Interviewer: The target is a BON domain-containing protein from Alcaligenaceae, with this sequence: MIRNKLSRAVVMGAAVLALGACAGDPTPRDTAQYTEDASINTNVQAAVVGVPGVHANNIQVTTYEGVVTLRGTVDNKLAAQNAIQAARQVAGVKKVNFDLQLAQR

The starting minibinder is: DDLLEKFEEAKERNDSPKELVEDFKEILEEEKGKITDKEDFELDANLIKNQIKDFEGAEELIEMMKEILDELS

The two are predicted to dock like this:
């Protein structure tokens, strides 16, 4: 069953390329890249807001060409550390930048 | 790891933002040669930067932390 995880990853990559070529868009590669970044961003945001001490209202996640930026306020240093590590573990993330601050203590 | 704690200790012993910034500059010079975890230093520097950005003299301290990170790269 380990092969199913690897096969799904390969199929996803191939399917994106094929669909982009068939869509007839003026810039199919730009659409594929934008979609990939949006998927990464969604997954990072889900991972980060699940961290204790991170609040969805206080954190902003942006992704550009696989580079994720975390901005906002977290409760403590441990929450910041865990949020950064959670973001790094998301598939497709190449680098994590951050501009974080601690909530009032 | 140690940097943020040393910053918190400096806050306890300094009553004014200017004295805190000067005290912490000395701490940075000492810690500069002891850094073993670049990622932890980068996070601590970011957290400290955002606490001091409105303090008198903070721009120089922020520049010092950026220079240290550059040398670690």
């Amino acid at each position: 069953m380990i092969r199913n995880k690897l096969s799904r990853a390969v199929v996803m990559g191939a399917a994106v390329l094929a669909l982009g070529a068939c869509a007839g868009d003026p810039t199919p590669r730009d659409t594929a890249q934008y979609t990939e970044d949006a998927s990464i961003n969604t997954n990072v945001q889900a991972a980060v807001v699940g961290v204790p001490g991170v609040h969805a209202n206080n954190i902003q996640v942006t992704t550009y060409e696989g580079v994720v930026t975390l901005r906002g306020t977290v409760d403590n240093k441990l929450a910041a550390q865990n949020a950064i590590q959670a973001a790094r573990q998301v598939a497709g993330v190449k680098k994590v930048n951050f501009d974080l601050q601690l909530a009032q203590r | 790891d140690d940097l943020l704690e040393k910053f918190e200790e400096a806050k306890e012993r300094n009553d004014s933002p200017k004295e805190l910034v000067e005290d912490f500059k000395e701490i940075l010079e000492e810690e500069k040669g002891k850094i073993t975890d670049k990622e932890d230093f980068e996070l601590d520097a970011n957290l400290i930067k955002n606490q001091i950005k409105d303090f008198e003299g903070a721009e120089e301290l922020i520049e010092m932390m950026k220079e240290i990170l550059d040398e670690l790269s």

All structures and binding changes discussed here are computational predictions, not experimental observations.

What happens with Leu4Ala and Leu47Gln in the binder?

Designer: Predicted affinity falls sharply against the starting design, which remains our reference. There, Leu4 in the binder's first helix rests against target Lys77, while Leu47 in the third helix contacts target Lys77, Leu100, Gln101 and Leu102. The variant has no reliable pose, but shortening one leucine and making the other polar plausibly removes hydrophobic packing.

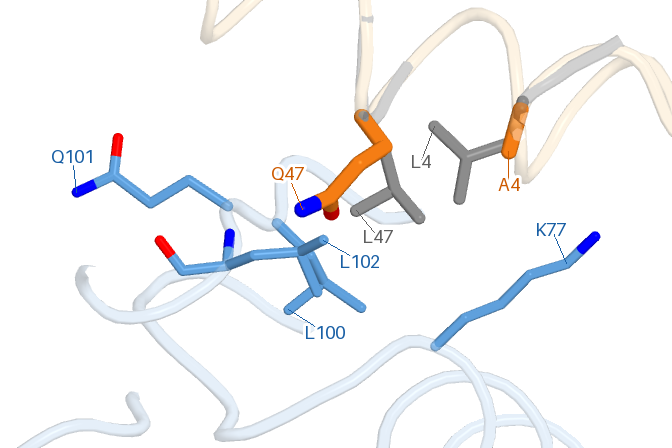
Leu47Gln and Leu4Ala are overlaid on the reference pose near target Lys77, Leu100, Gln101 and Leu102, with old side chains gray, new ones orange and target residues blue. In every panel, a dashed line is a polar contact in that particular model; the text counts only contacts that most of the models share.

Interviewer: What about Leu47Met with Gly57Asn?

Designer: Predicted binding is greatly reduced. Met47 keeps target Leu100 and Leu102 but loses Lys77 and Gln101. Binder Leu43 also loses target Ile84, and binder Asn46 loses target Asp99. Position 57, in a binder loop, makes no lasting contact either way, so I suspect methionine fits less well than branched leucine, though replacing a loop glycine could also matter.

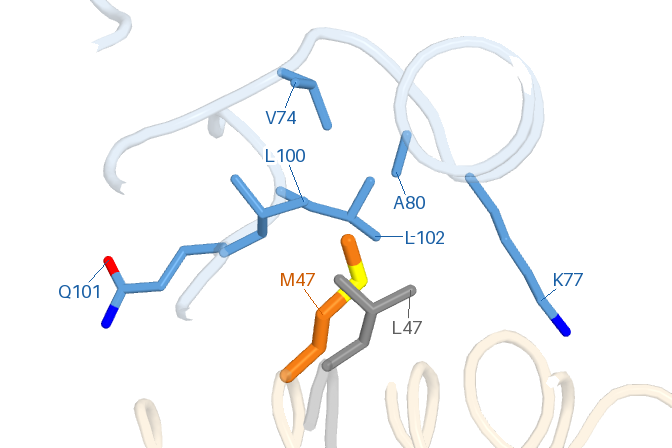
Leu47Met is shown with target Lys77, Leu100, Gln101 and Leu102.

Interviewer: And Glu39Ser with Asp44Ile?

Designer: That pair is expected to reduce affinity severely. In the reference, both third-helix acids form salt bridges, Glu39 with target Arg88 and Asp44 with target Lys77. The variant cannot be placed with confidence, but neither new side chain is charged, so losing those pairings is a likely cause.

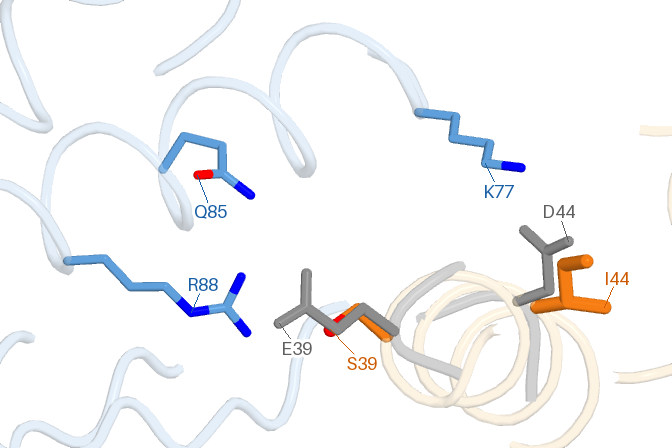
Glu39Ser and Asp44Ile are overlaid on the reference pose near target Lys77, Gln85 and Arg88.

Interviewer: How do Leu47Val, Lys49Arg and Asn50Lys fare together?

Designer: Predicted affinity decreases steeply. The shorter Val47 keeps only target Leu102. Lys49 has a salt bridge to target Asp99, which Arg49 merely grazes. Lys50 pairs with that aspartate and still lies against target Gln101, but gives up asparagine's hydrogen bond to the target's Leu100 backbone. The new salt bridge apparently cannot cover these losses.

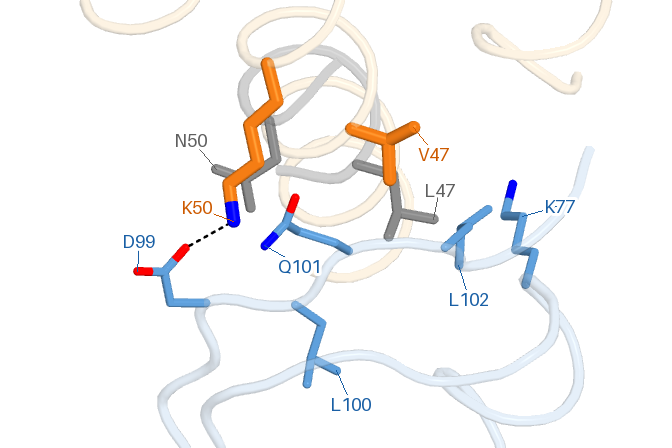
Asn50Lys and Leu47Val appear beside target Lys77 and Asp99 through Leu102.

Interviewer: What do Glu42Leu and Asn46Lys do?

Designer: They bring a large drop in predicted affinity. Both sit on the third helix, facing a target strand, and Leu42 contacts target Phe98 as the glutamate does. Asn46 touches target Phe98 and Asp99 and hydrogen-bonds to the Leu100 backbone, whereas Lys46 engages only Phe98, through packing and a backbone hydrogen bond. Lysine may be too long here, though its effect is not isolated.

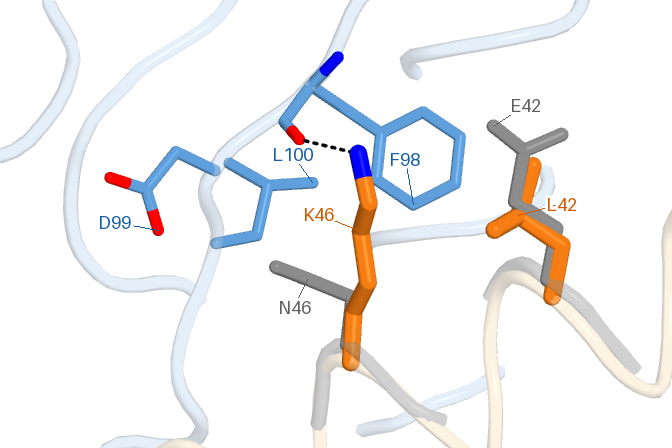
Asn46Lys and Glu42Leu are shown with target Phe98, Asp99 and Leu100.

Interviewer: What about Glu42Pro with Leu43Val?

Designer: Predicted binding is strongly reduced, and no dependable pose emerges. In the reference, Glu42 leans on target Phe98, and Leu43 nestles among target Lys77, Ala80, Gln81, Ile84 and Phe98. Proline lacks the backbone amide hydrogen a helix uses, so it may distort the binding helix. Valine has less reach than leucine, but this pair cannot show whether that matters.

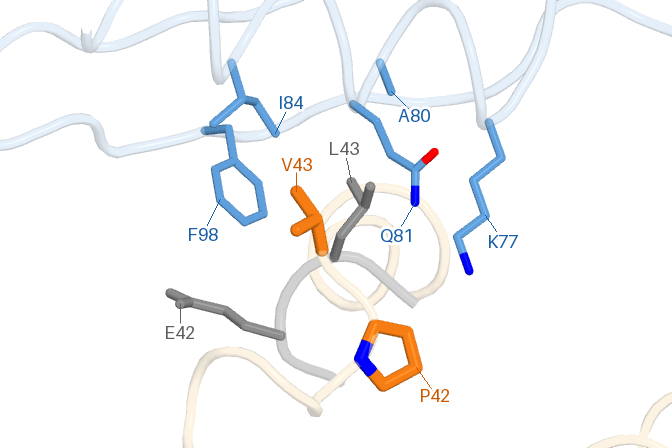
Leu43Val and Glu42Pro are overlaid on the reference pose near target Lys77, Ala80, Gln81, Ile84 and Phe98.

Interviewer: And Glu39Tyr with Asp40Glu?

Designer: Predicted binding is essentially unchanged, so the reference stays. Tyr39 trades the salt bridge with target Arg88 for packing against it. Glu40 preserves aspartate's salt bridge to target Lys77 and adds packing there, but loses the hydrogen bond to target Gln81. The gains and losses may roughly cancel.

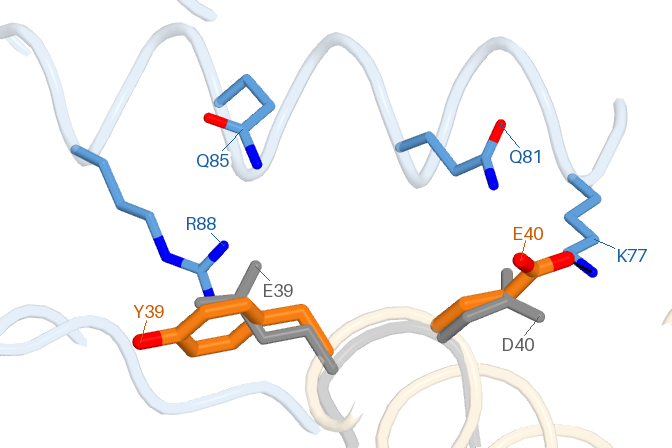
Asp40Glu and Glu39Tyr appear with target Lys77, Gln81, Gln85 and Arg88.

Interviewer: How does the variant with Asp1Tyr and Glu39Leu compare?

Designer: Predicted affinity decreases. The binder's first residue has no stable target contact in either form. Leu39 lies against target Arg88 and Phe98 but cannot form glutamate's salt bridge, and that packing may be insufficient compensation.

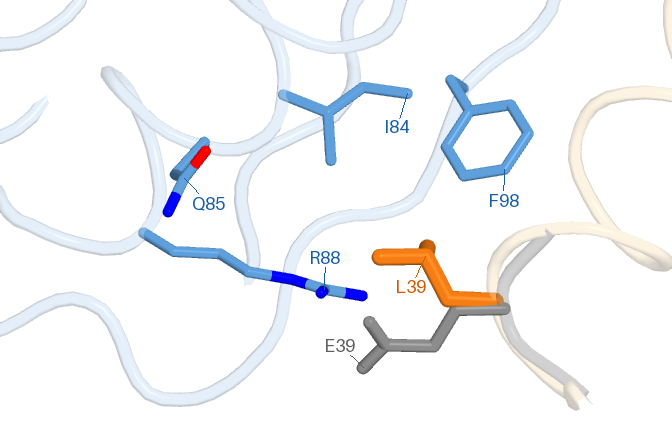
Glu39Leu is shown with target Ile84, Gln85, Arg88 and Phe98.

Interviewer: What follows from Glu39Arg, Asn46Ile and Lys49Asp?

Designer: A large loss of affinity is expected, with no trustworthy pose. Both charge reversals replace salt bridges with potential repulsion, Arg39 toward target Arg88 and Asp49 toward target Asp99. Ile46 also cannot make asparagine's hydrogen bond to the target's Leu100 backbone, but its share in the result is unknown.

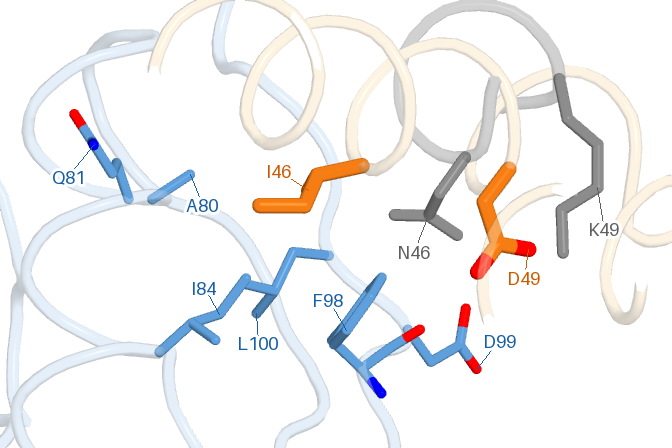
Asn46Ile and Lys49Asp are shown with target residues including Phe98, Asp99 and Leu100.

Interviewer: And Asp1Leu with Glu42Val?

Designer: Predicted binding is reduced. Position 1 still has no steady partner, and Val42 touches target Phe98 just as glutamate does, so the contacts don't explain it. Valine's modest helix propensity is one possibility.

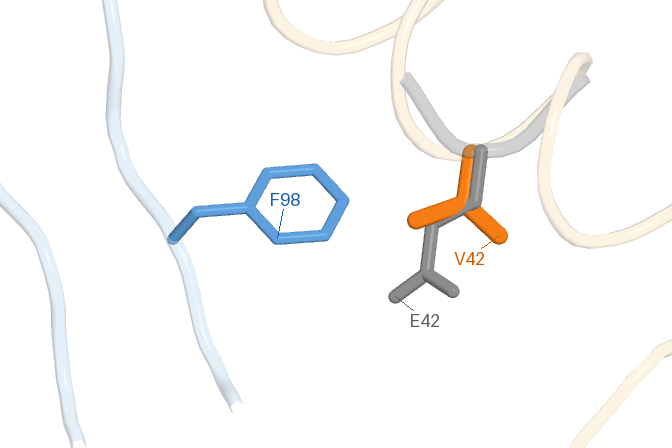
Glu42Val appears beside target Phe98.

Interviewer: What about Asp1Met with Asn46Gln?

Designer: This is expected to reduce affinity. Met1 makes no persistent contact. Gln46 hydrogen-bonds to the backbones of target Phe98 and Leu100 but loses the packing with Asp99, and binder Glu39 gains contact with target Phe98. Meanwhile, binder Leu43 loses target Gln81, Leu47 loses target Leu100, and Asn50 loses its hydrogen bond to target Asp99. The longer side chain may win its extra bond by displacing its neighbors.

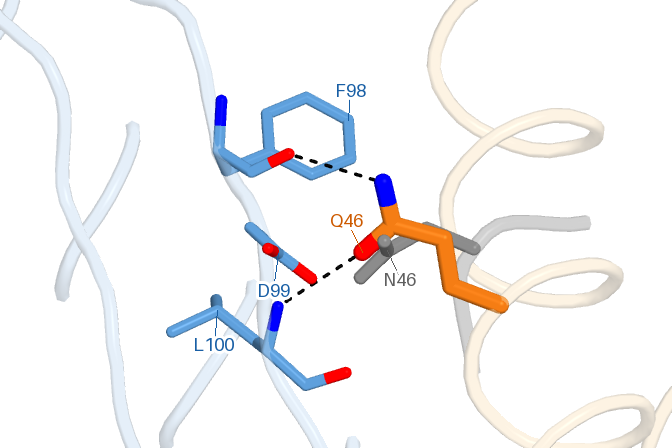
Asn46Gln is shown with target Phe98, Asp99 and Leu100.

Interviewer: How do Leu43Val and Asn46Val fare?

Designer: Predicted affinity increases, and this variant becomes the reference. Val43 keeps target Lys77 and Phe98 while losing Ala80, Gln81 and Ile84. Val46 sits against target Phe98 and Asp99 without the hydrogen bond to Leu100, and binder Asp44 gains packing against target Lys77. A compact nonpolar residue at 46 may suit the strand, although neither substitution is isolated. Evidently that hydrogen bond is dispensable here, and the tolerance of Val43 points toward proline in the earlier pairing.

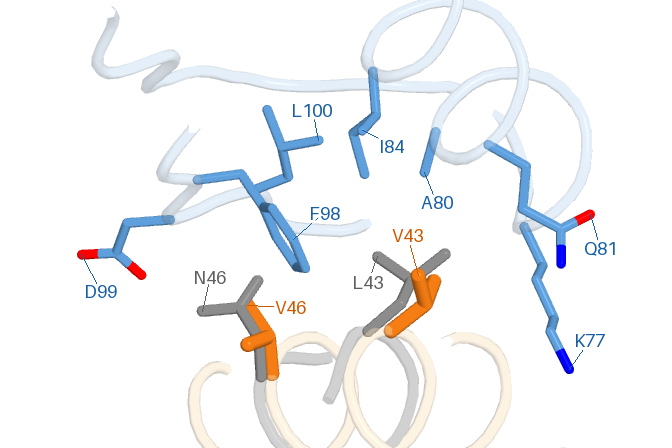
Leu43Val and Asn46Val appear with target residues including Lys77, Gln81, Phe98, Asp99 and Leu100.

Interviewer: What happens on adding Glu8Asp, Glu39Asp and Gln51Glu?

Designer: Predicted binding is improved, and all three carry forward into the reference. Glu8 in the first helix and Gln51 in the third only brush target Leu102, whereas Asp8 and Glu51 each form a salt bridge with target Arg105. Asp39 maintains the bridge to target Arg88. Engaging Arg105 from both helices is the likeliest explanation, though the individual contributions are unresolved.

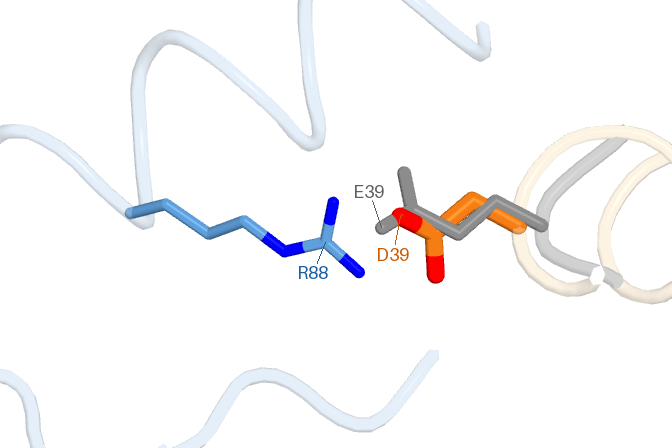
Glu39Asp is shown beside target Arg88.

Interviewer: And Leu4Glu with Asp44Asn?

Designer: Predicted affinity drops far below the new reference. There, Leu4 touches target Lys77 and Leu102. Glu4 keeps Lys77 and adds a salt bridge to it, but loses Leu102. Asn44 still lies against that lysine, with a hydrogen bond replacing aspartate's salt bridge. Moving the charge seems a poor trade, perhaps because it also costs the leucine's hydrophobic packing.

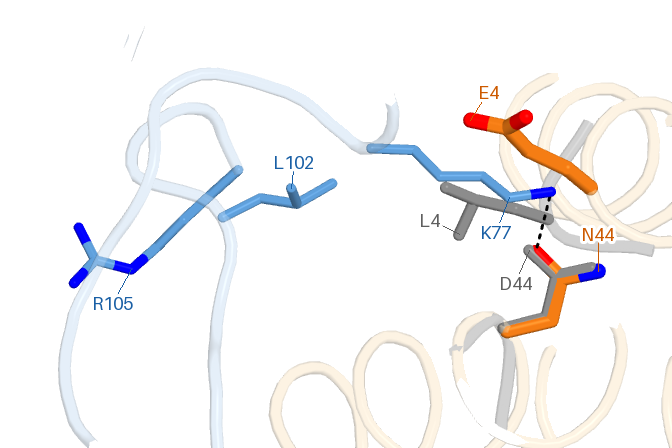
Leu4Glu and Asp44Asn appear with target Lys77, Leu102 and Arg105.

Interviewer: What do Val43Phe and Asp44Trp do?

Designer: They are expected to reduce affinity greatly. In the current reference, Val43 contacts target Lys77, Gln81 and Phe98, and Asp44 packs and pairs with that lysine. The variant's placement is uncertain, but two bulky rings may crowd the site, and tryptophan cannot supply the salt bridge.

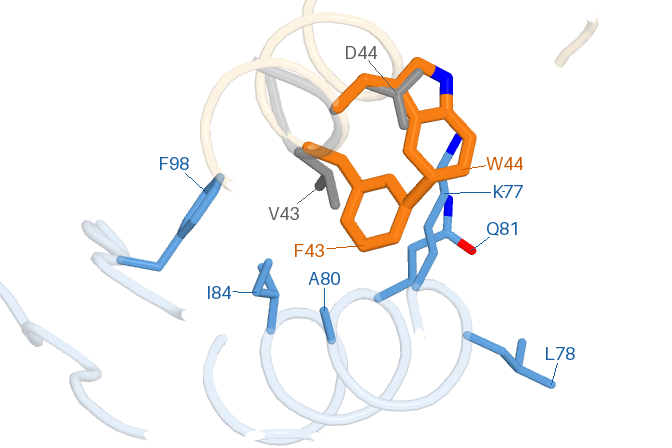
Val43Phe and Asp44Trp are overlaid on the reference pose near target Lys77, Leu78, Gln81 and Phe98.

Interviewer: What about Glu42Phe with Val43Leu?

Designer: This pair is expected to enhance affinity, and it joins the reference. Phe42 contacts target Phe98, as glutamate does, but offers an aromatic ring. The restored Leu43 keeps target Lys77, Gln81 and Phe98 and adds Ala80. Elsewhere, binder Leu4 loses target Leu102, Asp40 loses its hydrogen bond to target Gln81, and Asp44 loses packing with target Lys77 while retaining the salt bridge. Ring-to-ring contact and leucine's reach may outweigh those losses, though neither can take sole credit.

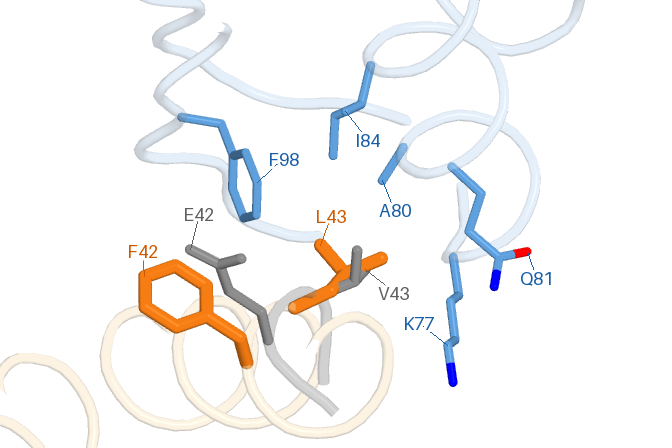
Val43Leu and Glu42Phe are shown with target Lys77, Ala80, Gln81, Ile84 and Phe98.

Interviewer: Which design is best overall?

Designer: That last variant, whose predicted binding is far better than the starting design's and whose interface is modelled with confidence. It carries Glu8Asp, Glu39Asp, Glu42Phe, Asn46Val and Gln51Glu, giving this sequence: DDLLEKFDEAKERNDSPKELVEDFKEILEEEKGKITDKDDFFLDAVLIKNEIKDFEGAEELIEMMKEILDELS

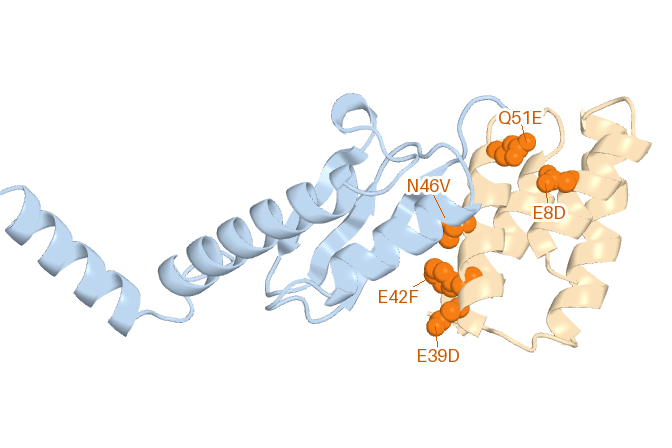
The whole final complex shows the target in pale blue and the binder in pale orange, with side chains that differ from the start as orange spheres.

Interviewer: So what does this target want from a binder?

Designer: The predictions favor a helix with a nonpolar center flanked by acids. At the center, binder Phe42 and the compact Val46 meet target Phe98, Leu43 spans the target's helix and strand, and Leu47 covers target Lys77 and Leu100 through Leu102. Valine is also tolerated at 43 alongside Val46, and Leu4 adds packing against target Lys77.

Around that center, binder Asp2, Asp40 and Asp44 pair with target Lys77. Binder Asp8 and Glu51 pair with target Arg105, despite the like charge of binder Lys11 nearby. Binder Asn50 hydrogen-bonds to target Asp99 and the Leu100 backbone, and binder Lys53 to target Gln101. Position 39 seems less decisive, since its bridge to target Arg88 is not among the final contacts.

The predictions argue against replacing Leu47, removing the acid at 44, reversing charges that face the target, placing proline in the binding helix, or crowding 43 and 44 with aromatic rings. Variants with long polar residues at 46, or with leucine or valine at 42, also fare worse. Because the substitutions come in combinations, each of these preferences remains an inference.